# Fitting a nanobody to the helices of a PIN domain

How does a binder hold on to a surface where greasy side chains lie beside charged ones? It must cover the nonpolar patches without stranding polar groups away from water or a partner. That is the problem posed by this largely helical site on a PIN domain nuclease, part of a toxin-antitoxin system from Pseudomonadota. All structures and outcomes here reflect a prediction model's reading of the interface, not a laboratory measurement.

Target sequence: MKLLLDTHILIWWANGEDFPAAVADAIAAPDATVYVSIASLWEIVIKRSLGKLTFDLDFRELLERAGFILLPIEIRHLAVLEGLPPHHRDPFDRVLVAQALCDGLTFVSADRTMPRYGATLLPVHSS

Starting nanobody: EVQLVESGGGLVQAGGSLRLSCVASGIDVGLYMMAWYRQPPGNERDWVATIFYKSISYADSVKGRFTVSRDNAKNTLYLQMNSLEPEDTATYYCWDFARKIWGQGTLVTVSS

A model of the two together, with the target as the first chain:
């Protein structure tokens, strides 16, 4: 299964905060391929520079030590992004959705608005 | 080369406790993403817990009963298992995410 992590999931995990066991199980699956978008790292840098979050890990070490694959932004992703309906105003979230749709990735997020874009969402809450 | 060796398994009565060890070589357990898995007899491997940096996560079935810890001086990952139940009977493995390497496993048998 090819997963794309939401920025908040990545921050929660890196900072030792509690997060849903279903997310930890999915990331830990031996057949999972876990992607982290450059857009998420960009968002972390901005929020950190504004004093709005702490993120102590070096990004390269994070990716290597967790076995995550960096997903760059490509022109094909931007084409999908341009056509997204206006459910979100956050440019980082819109890029992540566009990448998940374009590359057929399962999106790992607690944000329930993501299905409105038609992205496949990993169920991280019991309902 | 990375090697993981589990130990500490055995026979224990329901309600009892065991501590499993995973001794690593070739990686630093304090820095790398590691997990505990278990394989019940005749079944597939199930996730138990994951540790990376400050984050520790548990499967719902073991939360509150099992605790992951590490001793960086001994390069060892531990699984403290309390309030053991017969369904906890399994071979327990440690896992390295980055290198996709399993240990050889240690058998835990919980009798009723």
């Amino acid at each position: 299964m090819k997963l794309l992590l939401d920025t908040h999931i990545l921050i929660w995990w890196a900072n030792g905060e509690d997060f849903p066991a279903a997310v930890a199980d999915a990331i830990a699956a031996p057949d999972a391929t876990v992607y982290v978008s450059i857009a998420s790292l960009w968002e972390i840098v901005i929020k950190r520079s504004l004093g709005k979050l702490t993120f102590d890990l070096d990004f390269r070490e994070l990716l290597e030590r967790a076995g995550f694959i960096l997903l760059p932004i490509e022109i094909r992703h931007l084409a999908v992004l341009e056509g997204l309906p206006p459910h979100h105003r956050d440019p980082f979230d819109r890029v992540l959705v566009a990448q998940a749709l374009c590359d057929g990735l399962t999106f790992v997020s607690a944000d329930r608005t993501m299905p409105r874009y038609g992205a496949t969402l990993l169920p991280v809450h019991s309902s | 080369e990375v090697q993981l060796v589990e130990s500490g398994g055995g026979l224990v009565q329901a309600g009892g406790s065991l501590r499993l060890s995973c001794v690593a070589s070739g990686i630093d357990v304090g820095l790398y993403m590691m997990a505990w898995y278990r394989q019940p007899p005749g079944n597939e491997r199930d996730w138990v817990a994951t540790i990376f940096y400050k984050s520790i996560s548990y499967a719902d079935s073991v939360k509150g009963r099992f605790t992951v810890s590490r001793d960086n001086a001994k390069n060892t990952l531990y699984l403290q298992m309390n309030s053991l139940e017969p369904e906890d009977t399994a071979t327990y493995y440690c896992w390295d995410f980055a290198r996709k390497i399993w240990g050889q496993g240690t058998l835990v048998t919980v009798s009723s």

Residues are numbered sequentially along each chain, not by an antibody scheme. Edits are always in the binder, and each mutant is built on and compared with the reference, the best design so far.

## Phe97Leu

Would Phe97Leu be a step backward for this binder? No, it is predicted to be a large step forward. In CDR3, leucine rests against the target's Ile27 and Ala28, just as phenylalanine does. The unchanged partners do not explain the gain, though a smaller, flexible side chain may fit this helix better than a rigid ring. The mutant becomes the reference.

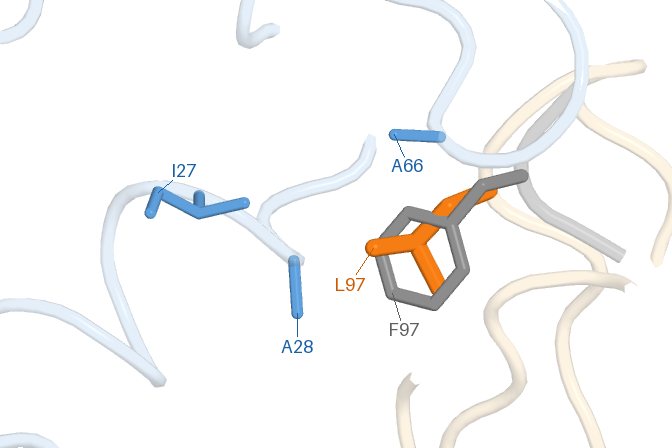
Phe97Leu beside the target's Ile27, Ala28 and Ala66, with the old side chain gray, the new one orange and target residues blue. Only one of the repeated predictions is pictured each time, with dashes for its possible hydrogen bonds; the description keeps to bonds found in a majority of the models.

## Tyr32Glu + Phe52Tyr

Would Tyr32Glu + Phe52Tyr tighten or loosen the grip on the target? Loosen it greatly, the model predicts. In CDR1, Tyr32 hydrogen-bonds to the target's Glu64 and lies against Arg65, whereas glutamate only grazes Arg65. The backbone hydrogen bond from the binder's Met33 to Arg65 also disappears. In CDR2, either ring at 52 meets the target's Trp13. Repulsion from Glu64 or a poorly accommodated hydroxyl at 52 could be responsible, but the edits cannot be separated. Neither is kept.

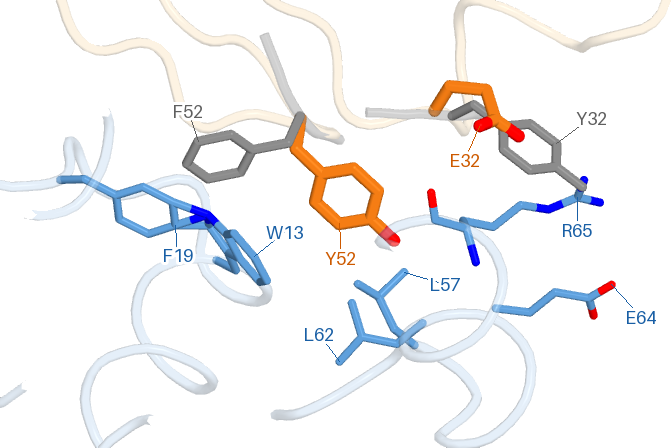
Tyr32Glu + Phe52Tyr with the target's Trp13, Phe19, Leu57, Leu62, Glu64 and Arg65.

## Tyr32Pro

Is binding gained or reduced with Tyr32Pro? Reduced, and sharply, in the prediction. Proline still touches the target's Arg65 but cannot hydrogen-bond to Glu64. Its binder neighbors suffer too: Leu31 loses Arg65, and Met33 loses its backbone bond to that residue. Proline's constrained backbone probably distorts CDR1, and a new contact from the binder's Phe52 to the target's Ile27 does not compensate. The reference stands.

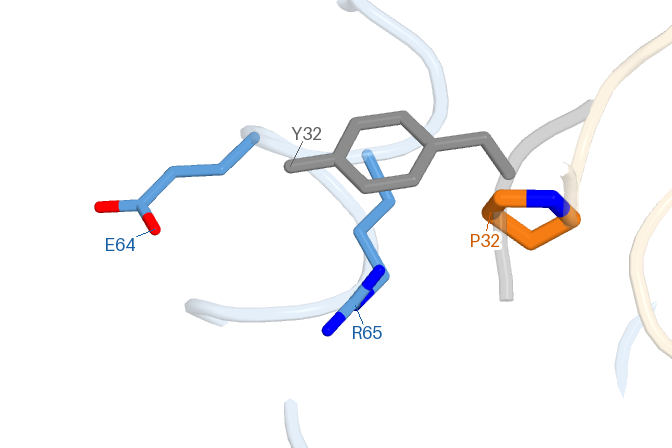
Tyr32Pro near the target's Glu64 and Arg65.

## Ser55Thr

What happens to binding when the nanobody carries Ser55Thr? Predicted binding deteriorates. This CDR2 serine hydrogen-bonds to the backbone of the target's Glu17, while threonine bonds to the backbone of Trp13 and leans on Phe19. The exchange looks reasonable, so the contacts alone do not account for the loss. Serine stays.

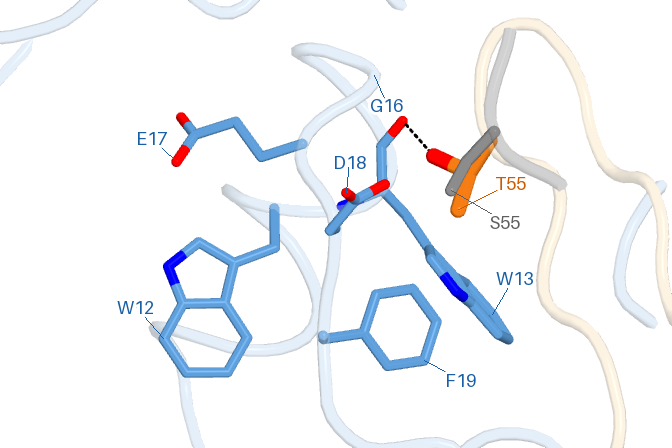
Ser55Thr with the target's Trp12, Trp13 and the stretch from Gly16 to Phe19.

## Met33Ala

Does the Met33Ala mutant bind more tightly than the reference? Yes, it is computed to bind more tightly. Methionine reaches from CDR1 to the target's Trp13, Ala66 and Phe68. Alanine retains only Trp13 among these, but preserves the backbone hydrogen bond to Arg65. The long side chain may crowd the interface, with the main chain doing the useful work. This mutant becomes the reference.

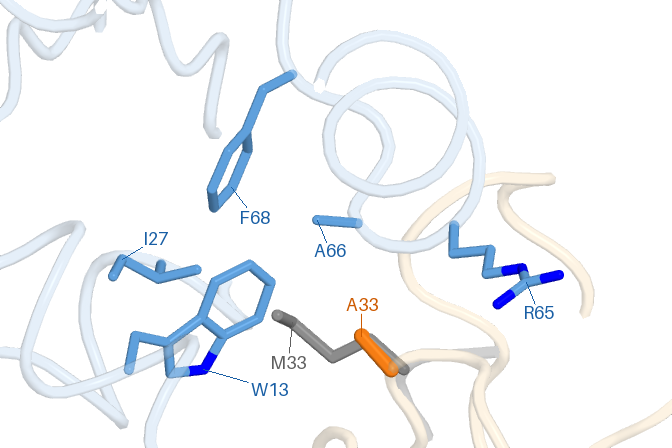
Met33Ala among the target's Trp13, Ile27, Arg65, Ala66 and Phe68.

## Ser55Glu

Would Ser55Glu set the binder back? Yes, predicted binding worsens greatly. In the current reference, Ser55 hydrogen-bonds to the backbone of the target's Trp13. Glutamate gives this up and lies against Gly16, although the binder's Thr50 gains contact with Trp13. A long, acidic side chain that cannot donate a hydrogen bond seems ill suited to a loop carrying the target's Glu17 and Asp18. The edit is dropped.

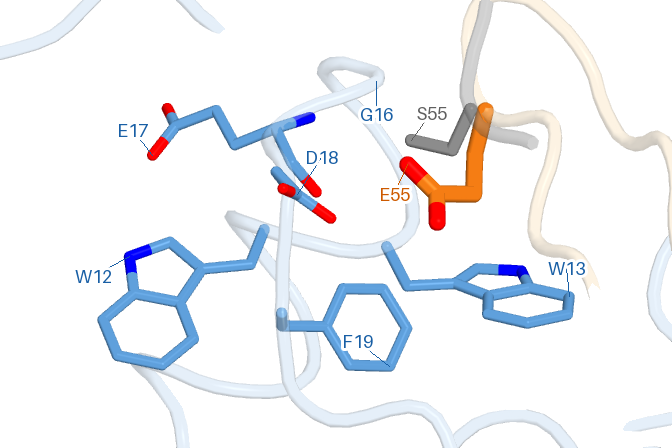
Ser55Glu near the target's Trp12, Trp13, Gly16, Glu17, Asp18 and Phe19.

## Leu31Val + Leu97Ile

Would Leu31Val + Leu97Ile tighten or loosen the grip? Likely neither, by the model's estimate. Valine in CDR1 keeps leucine's contact with the target's Arg65, while isoleucine in CDR3 keeps Ala28 but loses Ile27. New hydrogen bonds reach the target backbone, from the binder's Tyr37 and Lys100 to Ala29 and from Thr50 to Ala24. Gains and losses may cancel, and the reference is unchanged.

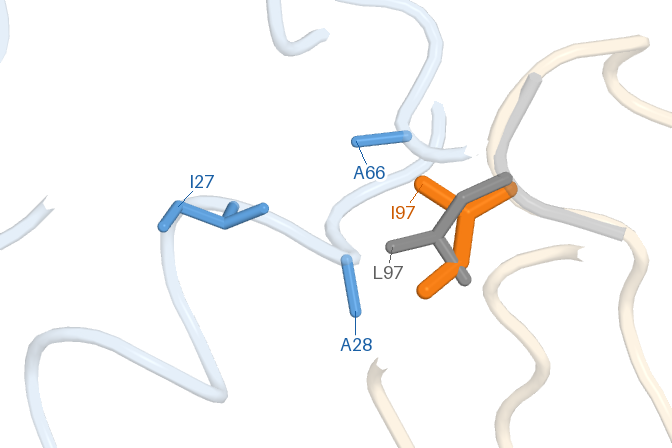
Leu97Ile beside the target's Ile27, Ala28 and Ala66.

## Tyr32Asn

Is binding gained or reduced with Tyr32Asn? Neither; the prediction is about the same. Tyrosine's packing against the target's Arg65 gives way to a hydrogen bond from asparagine's neutral amide, which apparently serves as well. Elsewhere, the binder's Ala33 gains Ala66 and Thr50 bonds to the Ala24 backbone, while Tyr37 loses Pro30 and Phe52 loses Arg65. Tyrosine stays.

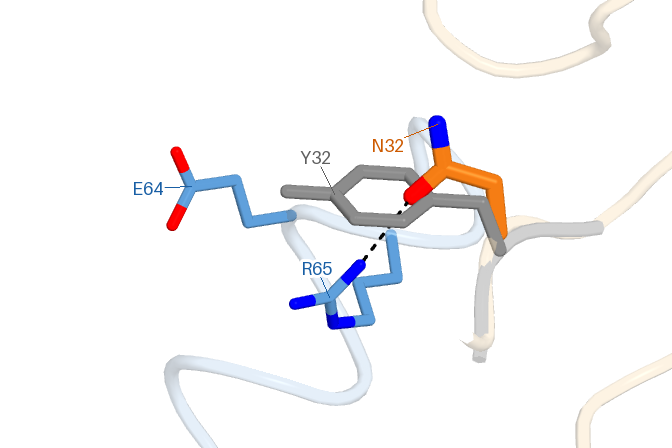
Tyr32Asn next to the target's Glu64 and Arg65.

## Ser55Leu + Ser57His

What happens when the binder carries Ser55Leu + Ser57His? Modelled binding deteriorates badly. Leucine has no hydroxyl to bond with the target's Trp13 backbone and sits against Gly16 instead. Further along CDR2, histidine presses on the target's Phe19 and Ala24, which serine only brushes. The added bulk may hold the loop away from the target, though neither edit can be blamed individually. Both are discarded.

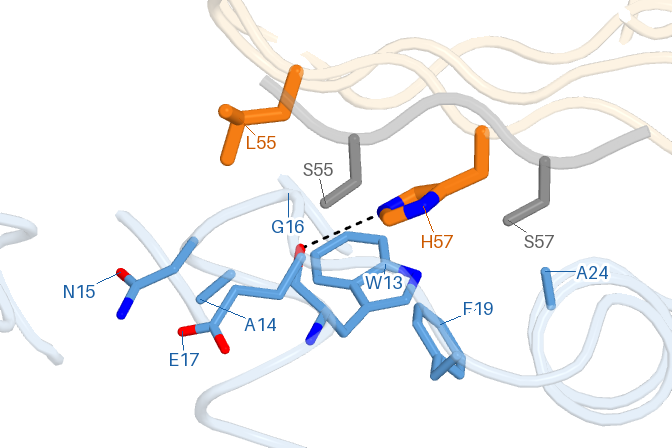
Ser55Leu + Ser57His with the target's Trp13 through Glu17, Phe19 and Ala24.

## Tyr32Asn + Ser55Thr

Does the Tyr32Asn + Ser55Thr mutant bind more tightly than the reference? No, about as tightly, the model suggests. Asparagine again hydrogen-bonds to the target's Arg65. Threonine trades serine's bond to the Trp13 backbone for packing on Trp13 and Phe19, and the binder's Tyr37 loses Pro30. Threonine's earlier penalty is not evident here, so its effect may depend on the surrounding sequence. Neither edit is carried forward.

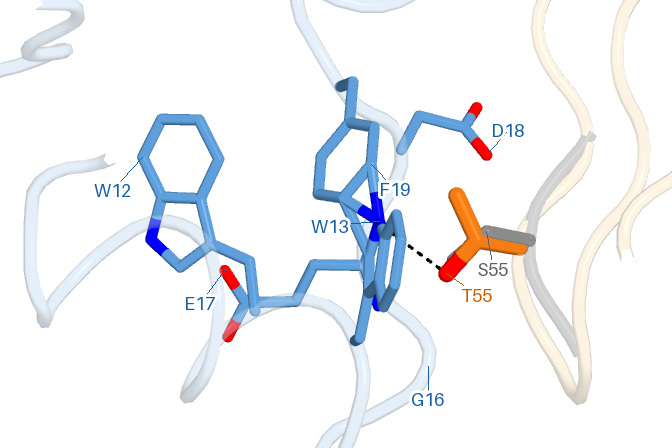
Ser55Thr alongside the target's Trp12, Trp13 and Gly16 through Phe19.

## Phe52Met

Would Phe52Met be a step backward? No, in the model it is more like standing still. Phenylalanine spans the target's Trp13, Leu57, Leu62, Arg65 and Ala66, whereas methionine meets Trp13 and Phe68. The binder's Ser57 gains a hydrogen bond to the Phe19 backbone, and Tyr37 loses Pro30. A flexible hydrophobic side chain seems an adequate substitute for the ring, but phenylalanine stays.

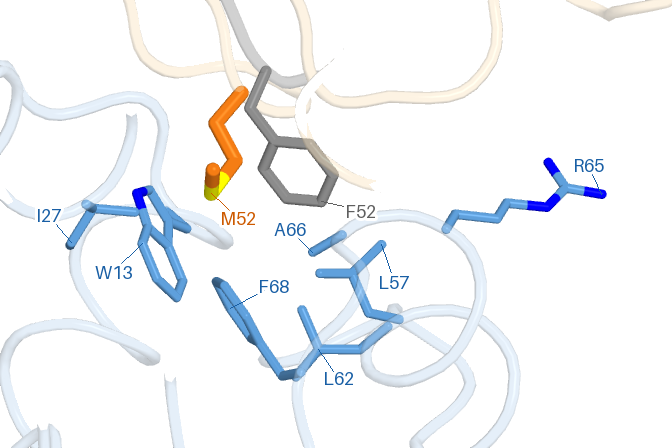
Phe52Met among the target's Trp13, Ile27, Leu57, Leu62, Arg65, Ala66 and Phe68.

## Ser55Thr + Ser57Ala

Would Ser55Thr + Ser57Ala tighten or loosen the grip? Tighten it, according to the prediction. Threonine keeps the hydrogen bond to the target's Trp13 backbone, adds another to the Gly16 backbone and rests on Phe19. Alanine, like serine, only skims Phe19 and Ala24. Removing a hydroxyl beside those nonpolar residues may help threonine settle, but Ser57Ala is never tried alone, so the credit belongs to the pair. Both edits enter the reference.

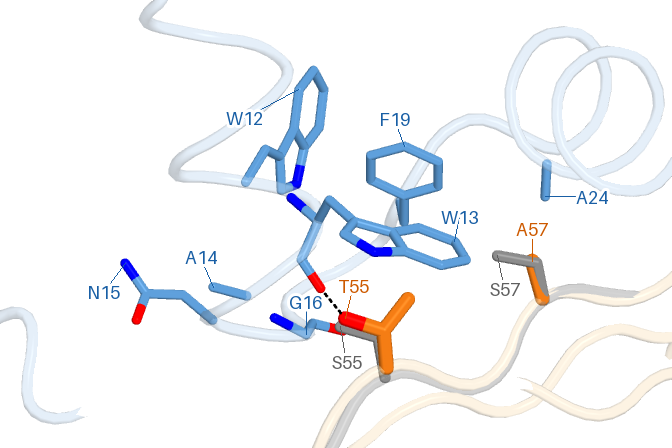
Ser55Thr + Ser57Ala with the target's Trp12 through Gly16, Phe19 and Ala24.

## Ile56Lys

Is binding gained or reduced with Ile56Lys? Neither; it is computed to be essentially unchanged. This CDR2 isoleucine has no lasting contact with the target, and lysine only grazes Asp18 and Phe19. The positive charge probably stays too exposed to water to profit from the aspartate. Isoleucine is retained.

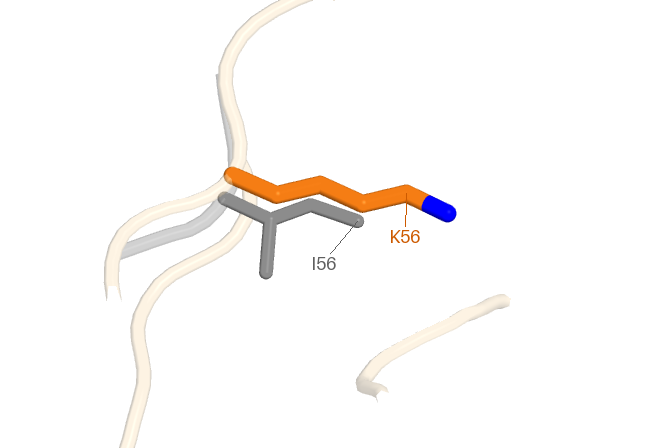
Ile56Lys, with no target residue close enough to be drawn.

## Leu31Lys

What happens to binding with Leu31Lys? It probably stays level, by the model's account. Lysine lies against the target's Arg65 as leucine does, but brings a like charge close to it. Its hydrocarbon stem may preserve the packing while water screens the repulsion. Leucine stays.

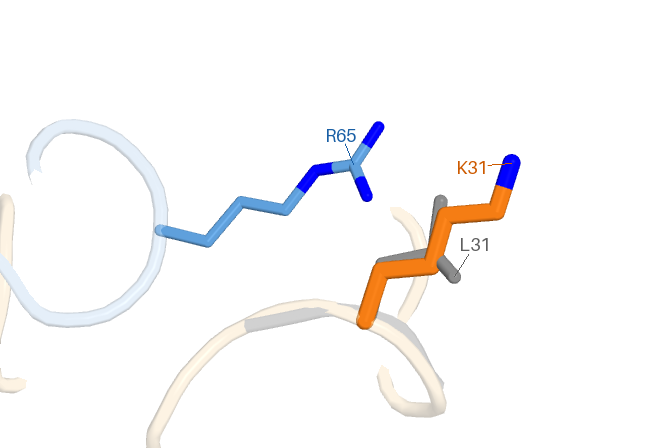
Leu31Lys beside the target's Arg65.

## Ala35Phe

Does the Ala35Phe mutant bind more tightly than the reference? No, it is predicted to bind far less tightly. Alanine, at the end of CDR1, lightly touches the target's Ala28. With phenylalanine the model finds no reliable arrangement of the complex, so new contacts cannot be assigned. The ring probably lacks room, and the edit is rejected.

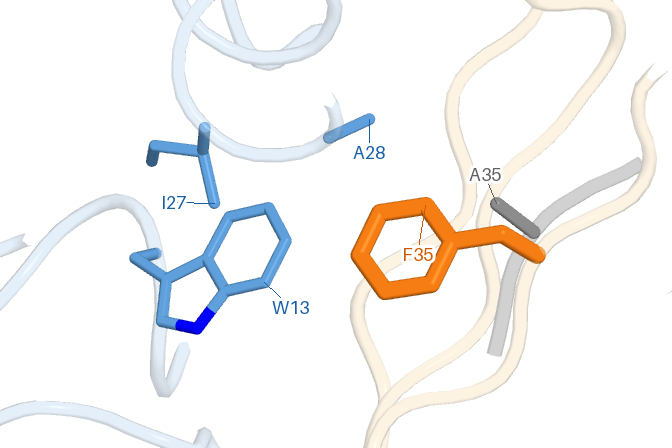
Ala35Phe near the target's Trp13, Ile27 and Ala28.

## Asp28Thr + Tyr32Asn

Would Asp28Thr + Tyr32Asn set the binder back? No, predicted binding more or less stands still. In CDR1, Asp28 has no persistent target contact, and threonine scarcely reaches the target's Arg65. Asparagine replaces tyrosine's hydrogen bond to Glu64 and packing on Glu64 and Arg65 with a hydrogen bond to Arg65, while the binder's Ala33 gains Ala66. The trade appears even, and the reference stands.

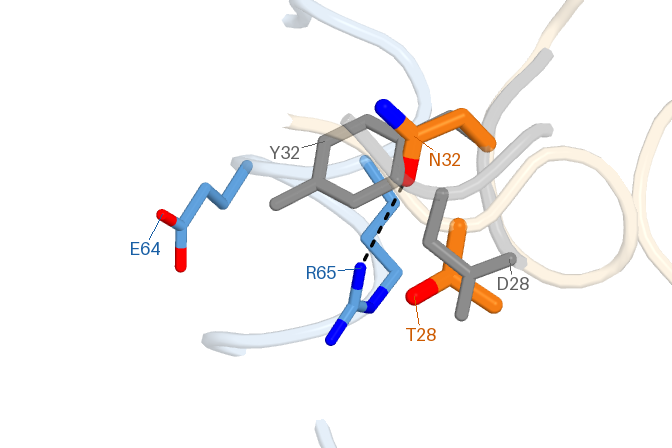
Asp28Thr + Tyr32Asn near the target's Glu64 and Arg65.

## What this target wants

The best design carries Met33Ala, Ser55Thr, Ser57Ala and Phe97Leu. It is predicted to bind far better than the starting nanobody, with a confidently modelled interface.

Final sequence: EVQLVESGGGLVQAGGSLRLSCVASGIDVGLYAMAWYRQPPGNERDWVATIFYKTIAYADSVKGRFTVSRDNAKNTLYLQMNSLEPEDTATYYCWDLARKIWGQGTLVTVSS

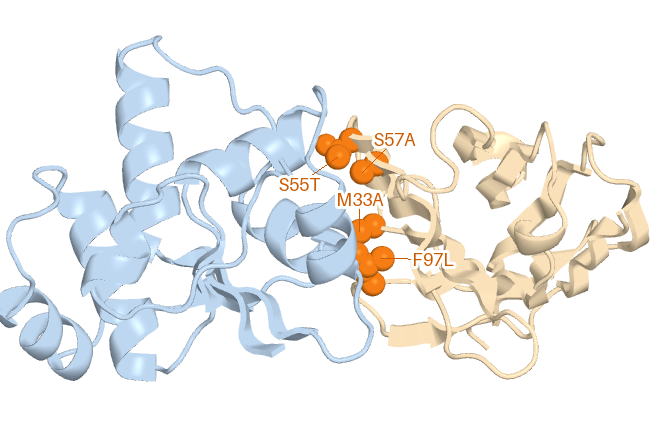
The final complex, with the target pale blue, the binder pale orange and side chains that differ from the start as orange spheres.

The predictions favor close fit over bulk. Binder position 97 prefers leucine to phenylalanine against the target's Ile27 and Ala28. Position 33 does well as alanine, with its backbone bonded to the target's Arg65, while 32 accepts tyrosine or asparagine. Position 52 suits a hydrophobic side chain, phenylalanine or methionine, against the target's Trp13. At 55, a small hydroxyl-bearing residue can reach the target backbone, and threonine does best when paired with alanine at 57.

The binder's Tyr37, Trp47, Trp95 and Trp102 supply further aromatic contacts along the target from Ala21 to Pro30, though none is varied here. Positions 28, 31 and 56 appear tolerant of the changes tried. The predictions argue against proline at 32, glutamate at 55 and a large ring at 35, as well as the pairs Tyr32Glu + Phe52Tyr and Ser55Leu + Ser57His.